# Reading the interface of a TagO minibinder, mutant by mutant

The target was TagO, a protein associated with the type VI secretion system of Enterobacteriaceae; the sequence here may be a single domain of it. The site was an exposed β-strand, together with nearby strands, loops and part of a helix.

Target sequence: MLFTSFSGSLVSRIPGAVQTDFVALNLSPDSYNKAGTDRATSLVLRCSDNKTDAYLSFNDYMGSDNPRITVRLDGGKPVKSAWGGGEGGDSAFAPQPIQFIKTLAKHKKAIFGFEPYGSTMQVVEFDLSEIDKVVEKISQSCNWK

Starting 63-residue minibinder: QRPRFRAAEFDPAMLRPGRLDIAVEDGEVVVRRGEYAARADVSPVTPREVRVLIAKLRKLFTR

In silico complex, binder last:
């Protein structure tokens, strides 16, 4: 049985305040098998300053243009679209992050295809087990749902 | 097996500029900036996978 632990200590300088930022990080099972030196791609779902982001953090340079990301959810049809490039050229941000997170929450597996600069298409897979717990926290942190 | 999501609640001050300390403590990766901390449970992952997680968390909190 796979189990996701939430571990967060809220340390506040204001008595009784609850901090509102939240991050959840998923690593591809295949990146574990590659010892973090190859294709160590993570899926990040983050709330910071009431701003929601969903992005891929690559272990590779994607070029200066907006990266083209292919998404396949469970056994569904692959969909290719332009995502926002991150600073440093090694990340890709979903253009509608809240809607994308809600979509992910309806599925068990997400497969992402991407083409690093000067390279061929790479594919990573994420197990979305317990994403419902992530959605509960991130939507509370960023005041949506 | 291993958790698929590792999650933390954290104070917004964790994202401001400043010294960032990352350590492994009692099966958790702990990211600290001054008096503020964020934690992610890393058991039962391997030391190599912990190193990948640390690198990803550092990038998250310094970008």
């Amino acid at each position: 049985m796979l189990f996701t632990s939430f571990s967060g200590s809220l340390v506040s300088r204001i008595p009784g305040a609850v901090q509102t930022d939240f991050v959840a990080l998923n690593l591809s099972p295949d990146s574990y098998n590659k010892a973090g030196t190859d294709r160590a791609t993570s899926l990040v779902l983050r709330c910071s300053d009431n701003k929601t982001d969903a992005y891929l953090s690559f272990n590779d340079y994607m070029g200066s243009d907006n990266p083209r990301i292919t998404v396949r959810l469970d056994g569904g049809k692959p969909v290719k679209s332009a995502w926002g490039g991150g600073e440093g050229g090694d990340s890709a941000f979903a253009p509608q992050p809240i809607q994308f997170i809600k979509t992910l929450a309806k599925h068990k597996k997400a497969i992402f295809g991407f083409e690093p600069y000067g390279s061929t298409m790479q594919v990573v897979e994420f197990d979305l087990s317990e994403i419902d717990k992530v959605v509960e926290k991130i939507s509370q942190s960023c005041n949506w749902k | 097996q291993r958790p698929r999501f590792r999650a933390a609640e954290f104070d917004p001050a964790m994202l401001r500029p400043g010294r960032l300390d990352i350590a492994v403590e009692d099966g958790e990766v702990v990211v600290r900036r001054g008096e503020y901390a964020a934690r992610a449970d890393v058991s039962p992952v391997t030391p190599r996978e912990v190193r990948v997680l640390i690198a990803k968390l550092r990038k998250l909190f310094t970008r």

At the start, the binder's first strand paired with the target along Asp21, Val23 and Leu25, while its helix lay against target Val23, Leu27 and Ala40. Each mutant was made from the best design so far, called the parent. All structures and effects on binding here were computed, so treat them as reasonable guesses rather than measurements.

## 1. F10Y

With F10Y introduced, the predicted affinity for the target fell. Binder Phe10, in the first strand, had hydrogen-bonded backbone to backbone with target Asp21 and rested against Asp21, Phe22 and Val23. Tyrosine added only a hydroxyl, yet the mutant could not be placed reliably, leaving the cause unclear. The parent stayed.

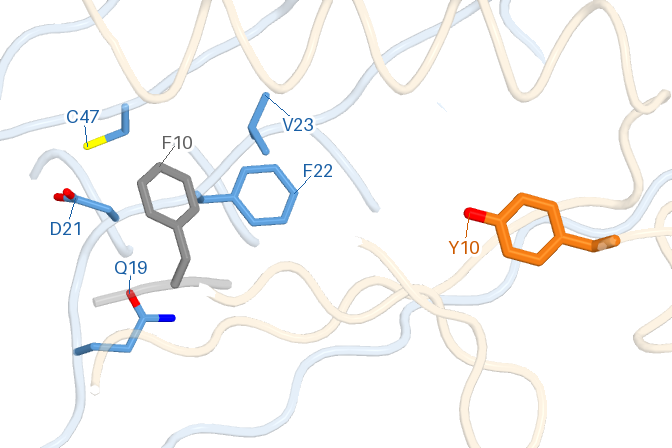
F10Y laid onto the parent's pose, with the old side chain gray, the new one orange, and target residues including Asp21, Phe22 and Val23 blue. Dashes in these pictures mark polar contacts in a single prediction; some don't hold up in repeat predictions, and the text doesn't count them.

## 2. R6F

In this binder, R6F boosted predicted binding. Position 6 kept its strand pairing with target Leu25, and the new ring reached target Leu27, probably a better partner for phenylalanine than for a charged arginine. As the binder shifted, its Arg4 gained a backbone hydrogen bond to target Asn26 and its Phe5 left target Leu45. This mutant became the parent.

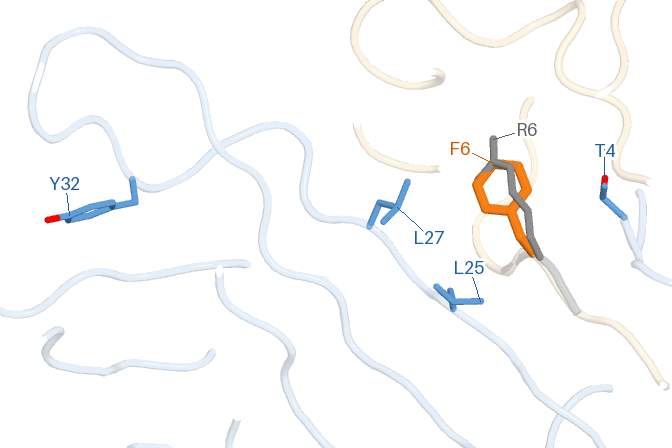
R6F with target Leu25, Leu27 and Tyr32.

## 3. A7L and R48T

The likely effect of A7L with R48T was that binding got neither stronger nor weaker. Binder Leu7 touched target Phe22 and Ala24 as alanine had, but lost the backbone hydrogen bonds to target Thr4 and Phe6. In the binder's helix, Arg48 had only grazed target Asp30 and Asp38, whereas Thr48 met Tyr32 in a shifted pose. Gains and losses may have cancelled, and neither edit was kept.

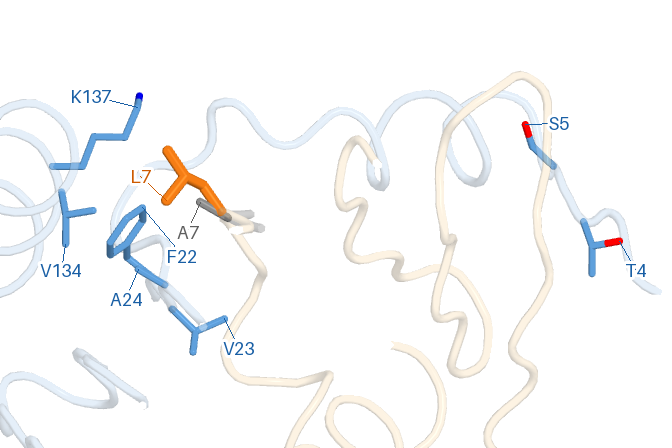
A7L with target Thr4, Phe22 and Ala24.

## 4. F5Q, D11E and L60D

Our model suggested that F5Q, D11E and L60D together severely hindered recognition of the target. Binder Phe5 had nestled against target Asn26, Leu128, Ile131 and Val134, and helix residue Leu60 had covered target Val23 and Leu25. Binder Asp11 had no stable partner. No dependable pose emerged, plausibly because polar groups now faced both greasy patches, and the edits were dropped.

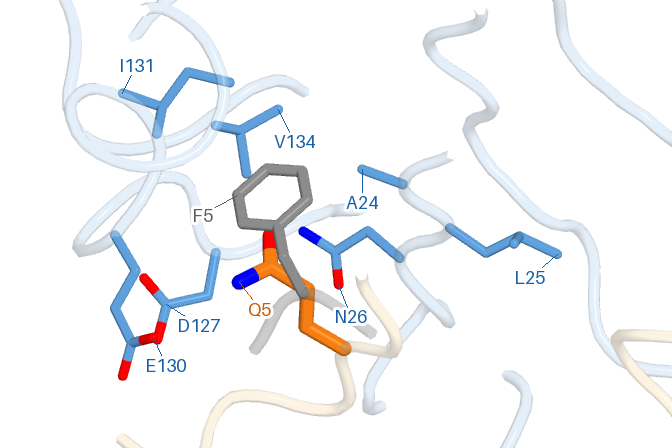
F5Q with target Asn26, Ile131 and Val134.

## 5. F5I

Once F5I was introduced, the design became a weaker binder in the prediction. Isoleucine kept this loop position hydrophobic, but the binder's placement became uncertain. Greasiness alone was apparently insufficient: a shorter, branched side chain may not fill the space beside target Ile131 and Val134 as the ring did. Phe5 stayed.

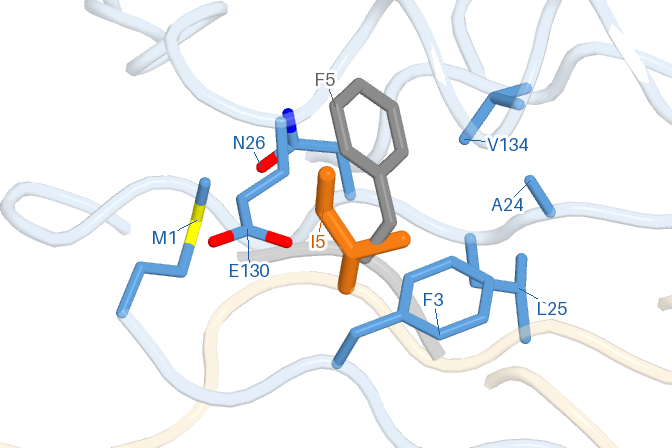
F5I with target Ala24, Asn26 and Val134.

## 6. A7V, F10Y and A38V

The binder was changed by A7V, F10Y and A38V, and what followed for predicted binding was enhancement. Binder Val7 stayed on target Phe22 and Ala24 but lost its backbone bonds to Thr4 and Phe6. Tyr10 reproduced the phenylalanine's contacts, and position 38, in the binder's fourth strand, lost touch with target Phe6. Elsewhere, binder Lys59 gained a hydrogen bond to the backbone of target Phe58.

These contacts did not clearly explain the gain. Since F10Y alone had fared worse in the starting design, its effect seemed to depend on context. All three edits were carried forward.

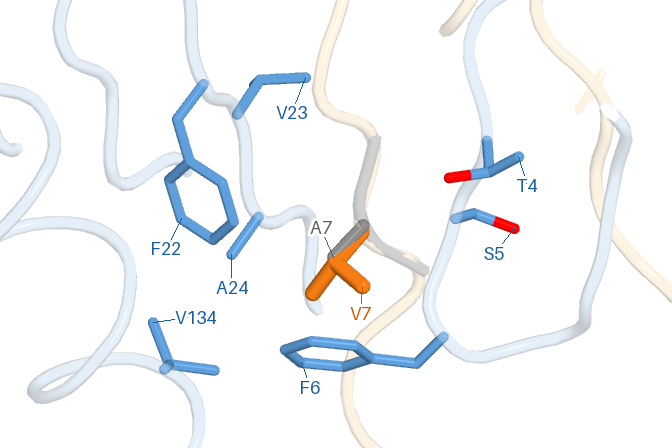
A7V with target Phe6, Phe22 and Ala24.

## 7. R2L, D11F and E49W

With R2L, D11F and E49W introduced, the computed affinity fell sharply. In the binder's loops, Arg2 had only brushed target Leu27, Pro29 and Tyr32, and Asp11 had made no lasting contact. Helix residue Glu49 had leaned on target Tyr32. Each edit swapped a charge for a hydrophobic group, but without a trustworthy pose none could be singled out. The parent stayed.

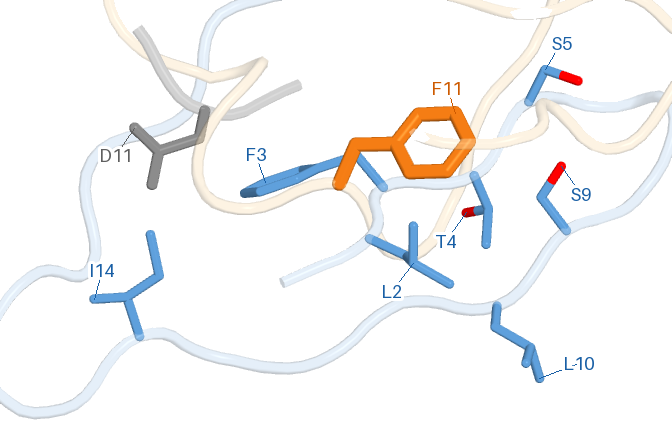
D11F laid onto the parent's pose, with target Phe3, Leu10 and Ile14.

## 8. Y10S

In this binder, Y10S greatly reduced predicted binding. Serine kept the backbone bond to target Asp21 but gave up the ring's packing against Asp21, Phe22 and Val23. New contacts from binder Glu9 to target Phe22 and binder Leu15 to target Asp21 did not compensate. Strand pairing here seemed to need a large side chain covering it, and Tyr10 remained.

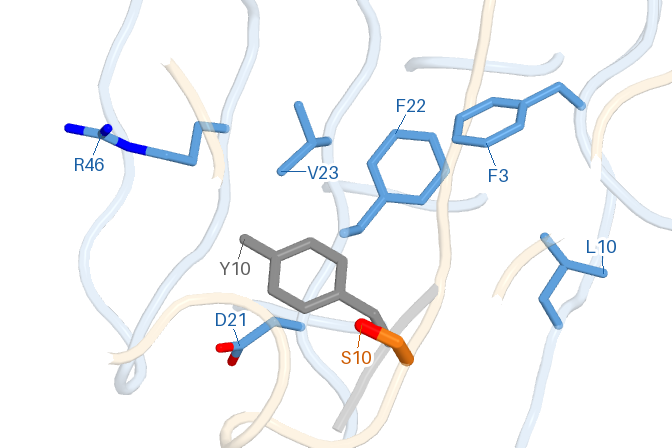
Y10S with target Asp21, Phe22 and Val23.

## 9. V7R and E35L

The expected effect of V7R with E35L was much weaker binding. Binder Val7 had sat against target Phe22 and Ala24, while loop residue Glu35 had scarcely reached target Met1. The mutant found no convincing pose. A long, charged arginine on that nonpolar patch was the likelier culprit, though it was not tested alone. Both edits were discarded.

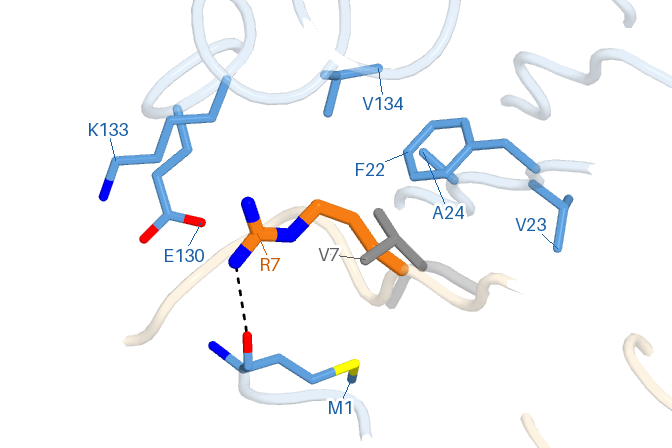
V7R with target Phe22, Ala24 and Val134.

## 10. A40F

Our model suggested that A40F enhanced recognition of the target. In the binder's fourth strand, Ala40 had only skimmed target Ser5 and Ser7. Phenylalanine reached target Val23, and binder Leu57 gained contact with target Leu25, probably burying more of that strand's hydrophobic face. This mutant became the parent.

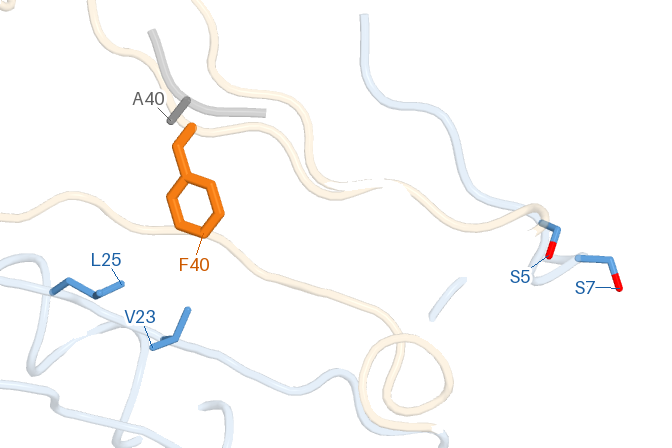
Binder edit A40F with target Ser5, Ser7, Val23 and Leu25.

## 11. R4G, A8M and D11I

Once R4G, A8M and D11I were introduced, the design was predicted to be a far weaker binder. Binder Gly4 kept the backbone bond to target Asn26 but lost arginine's salt bridge to Asp127 and its packing there and on Ser129. Met8 added packing on target Val23, and Ile11 met target Ile14 and Val18.

However, the binder moved, and its helix lost contacts with target Leu25, Leu27 and Phe58. Those losses, the missing charge pair and glycine's flexibility may have outweighed the new hydrophobic contacts. The parent stayed.

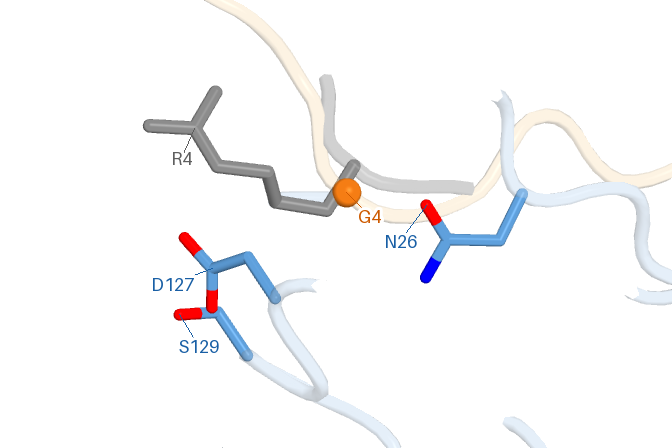
R4G with target Asn26, Asp127 and Ser129.

## 12. V7A and V52F

The binder was changed by V7A and V52F, and modelled binding improved. Back as alanine, position 7 still touched target Phe22 and Ala24 and gained a backbone bond to target Ser5. Helix position 52 kept target Asp38 and Ala40 while trading Leu27 for Pro29 and Arg39. The pose also shifted, so the credit could not be assigned from this mutant. Both edits were carried forward.

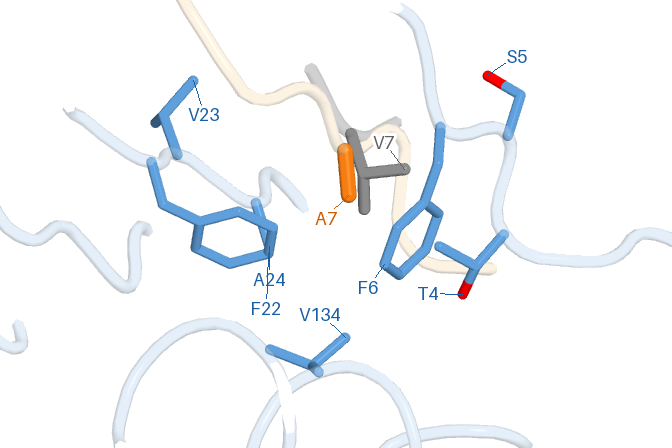
V7A with target Ser5, Phe22 and Ala24.

## 13. P44A

With P44A introduced, the predicted affinity rose. Neither proline nor alanine in this binder loop made lasting contact with the target. Elsewhere, binder Arg4 gained packing and a backbone hydrogen bond with target Glu130, and binder Leu53 met target Leu27. Removing the rigid proline may have let the binder settle better. This mutant became the parent.

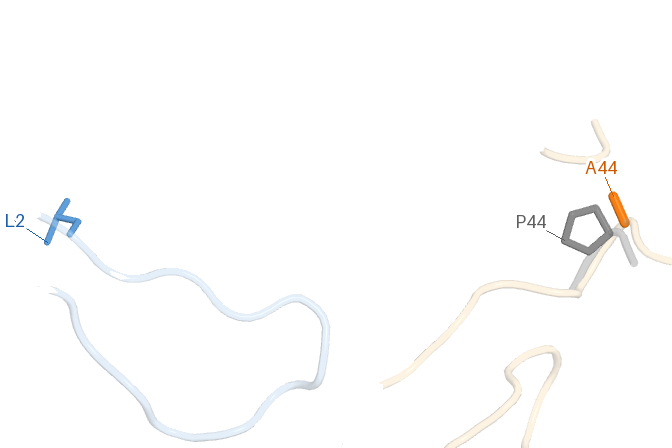
P44A with target Leu2.

## 14. F5S, E49N and R63E

In this binder, F5S, E49N and R63E sharply reduced computed binding, and no reliable pose remained. Serine removed the ring that had lain against target Leu128, Ile131 and Val134. R63E put a negative charge where the binder had formed a salt bridge with target Asp90. Either could have hurt, whereas binder Glu49 had hardly touched target Leu27. None of the edits was kept.

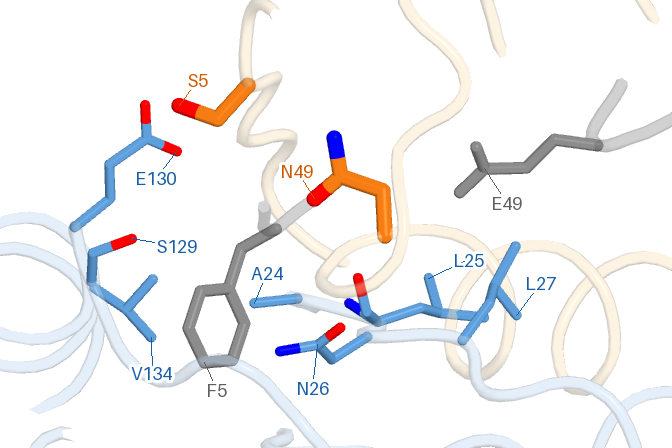
F5S and E49N laid onto the parent's pose, with target Asn26, Leu27 and Val134.

## 15. R4S, E9A and Y10H

The likely effect of R4S, E9A and Y10H, as modelled, was much weaker binding. In the parent, Arg4 had paired with target Asp127, Glu9 had touched target Phe6, and Tyr10 had covered target Asp21 through Val23. The mutant's placement was uncertain. Losing the salt bridge while making the ring smaller and more polar could have accounted for that. The parent stayed.

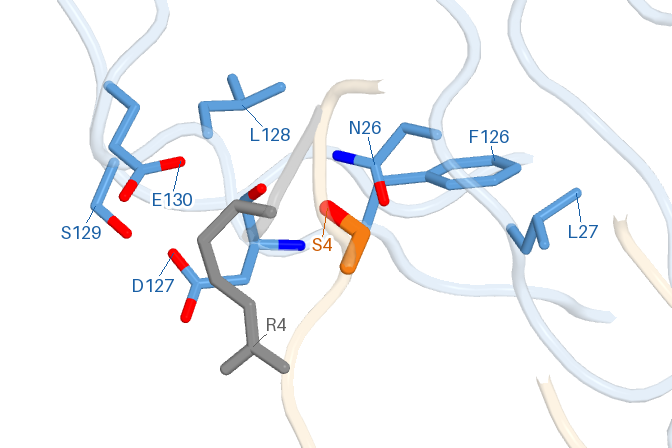
R4S laid onto the parent's pose, with target Asp127, Ser129 and Glu130.

## 16. Y10E

Our model suggested that Y10E strongly hindered recognition of the target. Glutamate kept the backbone bond, touched the same target residues and even added a salt bridge to target Arg46, although binder Lys56 lost its packing on target Ser57. Partly burying a carboxylate beside target Asp21 and Val23 probably cost more than the bridge returned. Tyr10 was retained.

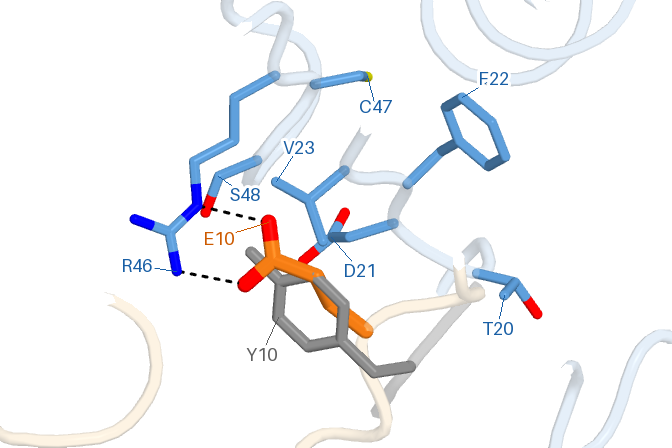
Y10E with target Asp21, Val23 and Arg46.

## 17. F52V

Once F52V was introduced, the design became neither a tighter nor a weaker binder in the prediction. Valine kept target Asp38 and Ala40 but lost Arg39, and binder Lys59 lost a hydrogen bond to target Ser57. The ring thus seemed dispensable, hinting that V7A had mattered more in mutant 12, although the background had since changed. The parent kept Phe52.

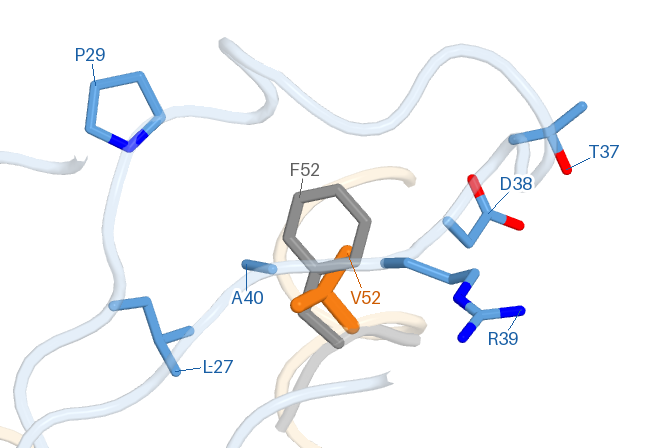
F52V with target Asp38, Arg39 and Ala40.

## What this target wanted from a binder

The best design was mutant 13, which differed from the start by R6F, F10Y, A38V, A40F, P44A and V52F. It was predicted to bind far better than the start, with a confidently modelled interface.

Its sequence: QRPRFFAAEYDPAMLRPGRLDIAVEDGEVVVRRGEYAVRFDVSAVTPREVRFLIAKLRKLFTR

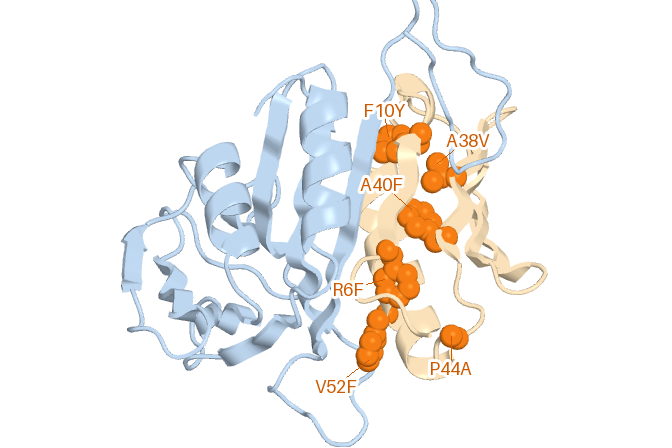
The whole final complex, with the target pale blue, the binder pale orange and side chains that differ from the start as orange spheres.

The predictions favored a binder strand paired through positions 6, 8 and 10 with target Leu25, Val23 and Asp21, and aromatic side chains around that pairing. Binder Phe5 lay against target Ile131 and Val134, Phe6 on Leu27, Tyr10 over Asp21 through Val23, and Phe40 on Val23. Position 7 suited a small nonpolar residue, with leucine tolerated. Position 52 accepted valine or phenylalanine, and loop position 44 did better with alanine than proline.

The favored design also set binder Leu53, Leu57 and Leu60 against the target strand. Positive charges ringed this core, with binder Arg4 at target Asp127, Arg51 at Asp38, and Lys59 and Arg63 at Asp90, while Lys56 hydrogen-bonded around target Ser57. None of these was tested alone.

The changes to avoid, by these predictions, were losing the ring at binder position 5 or 10 and, less certainly, putting a charge at 7 or 60 or removing the arginine at 4 or 63.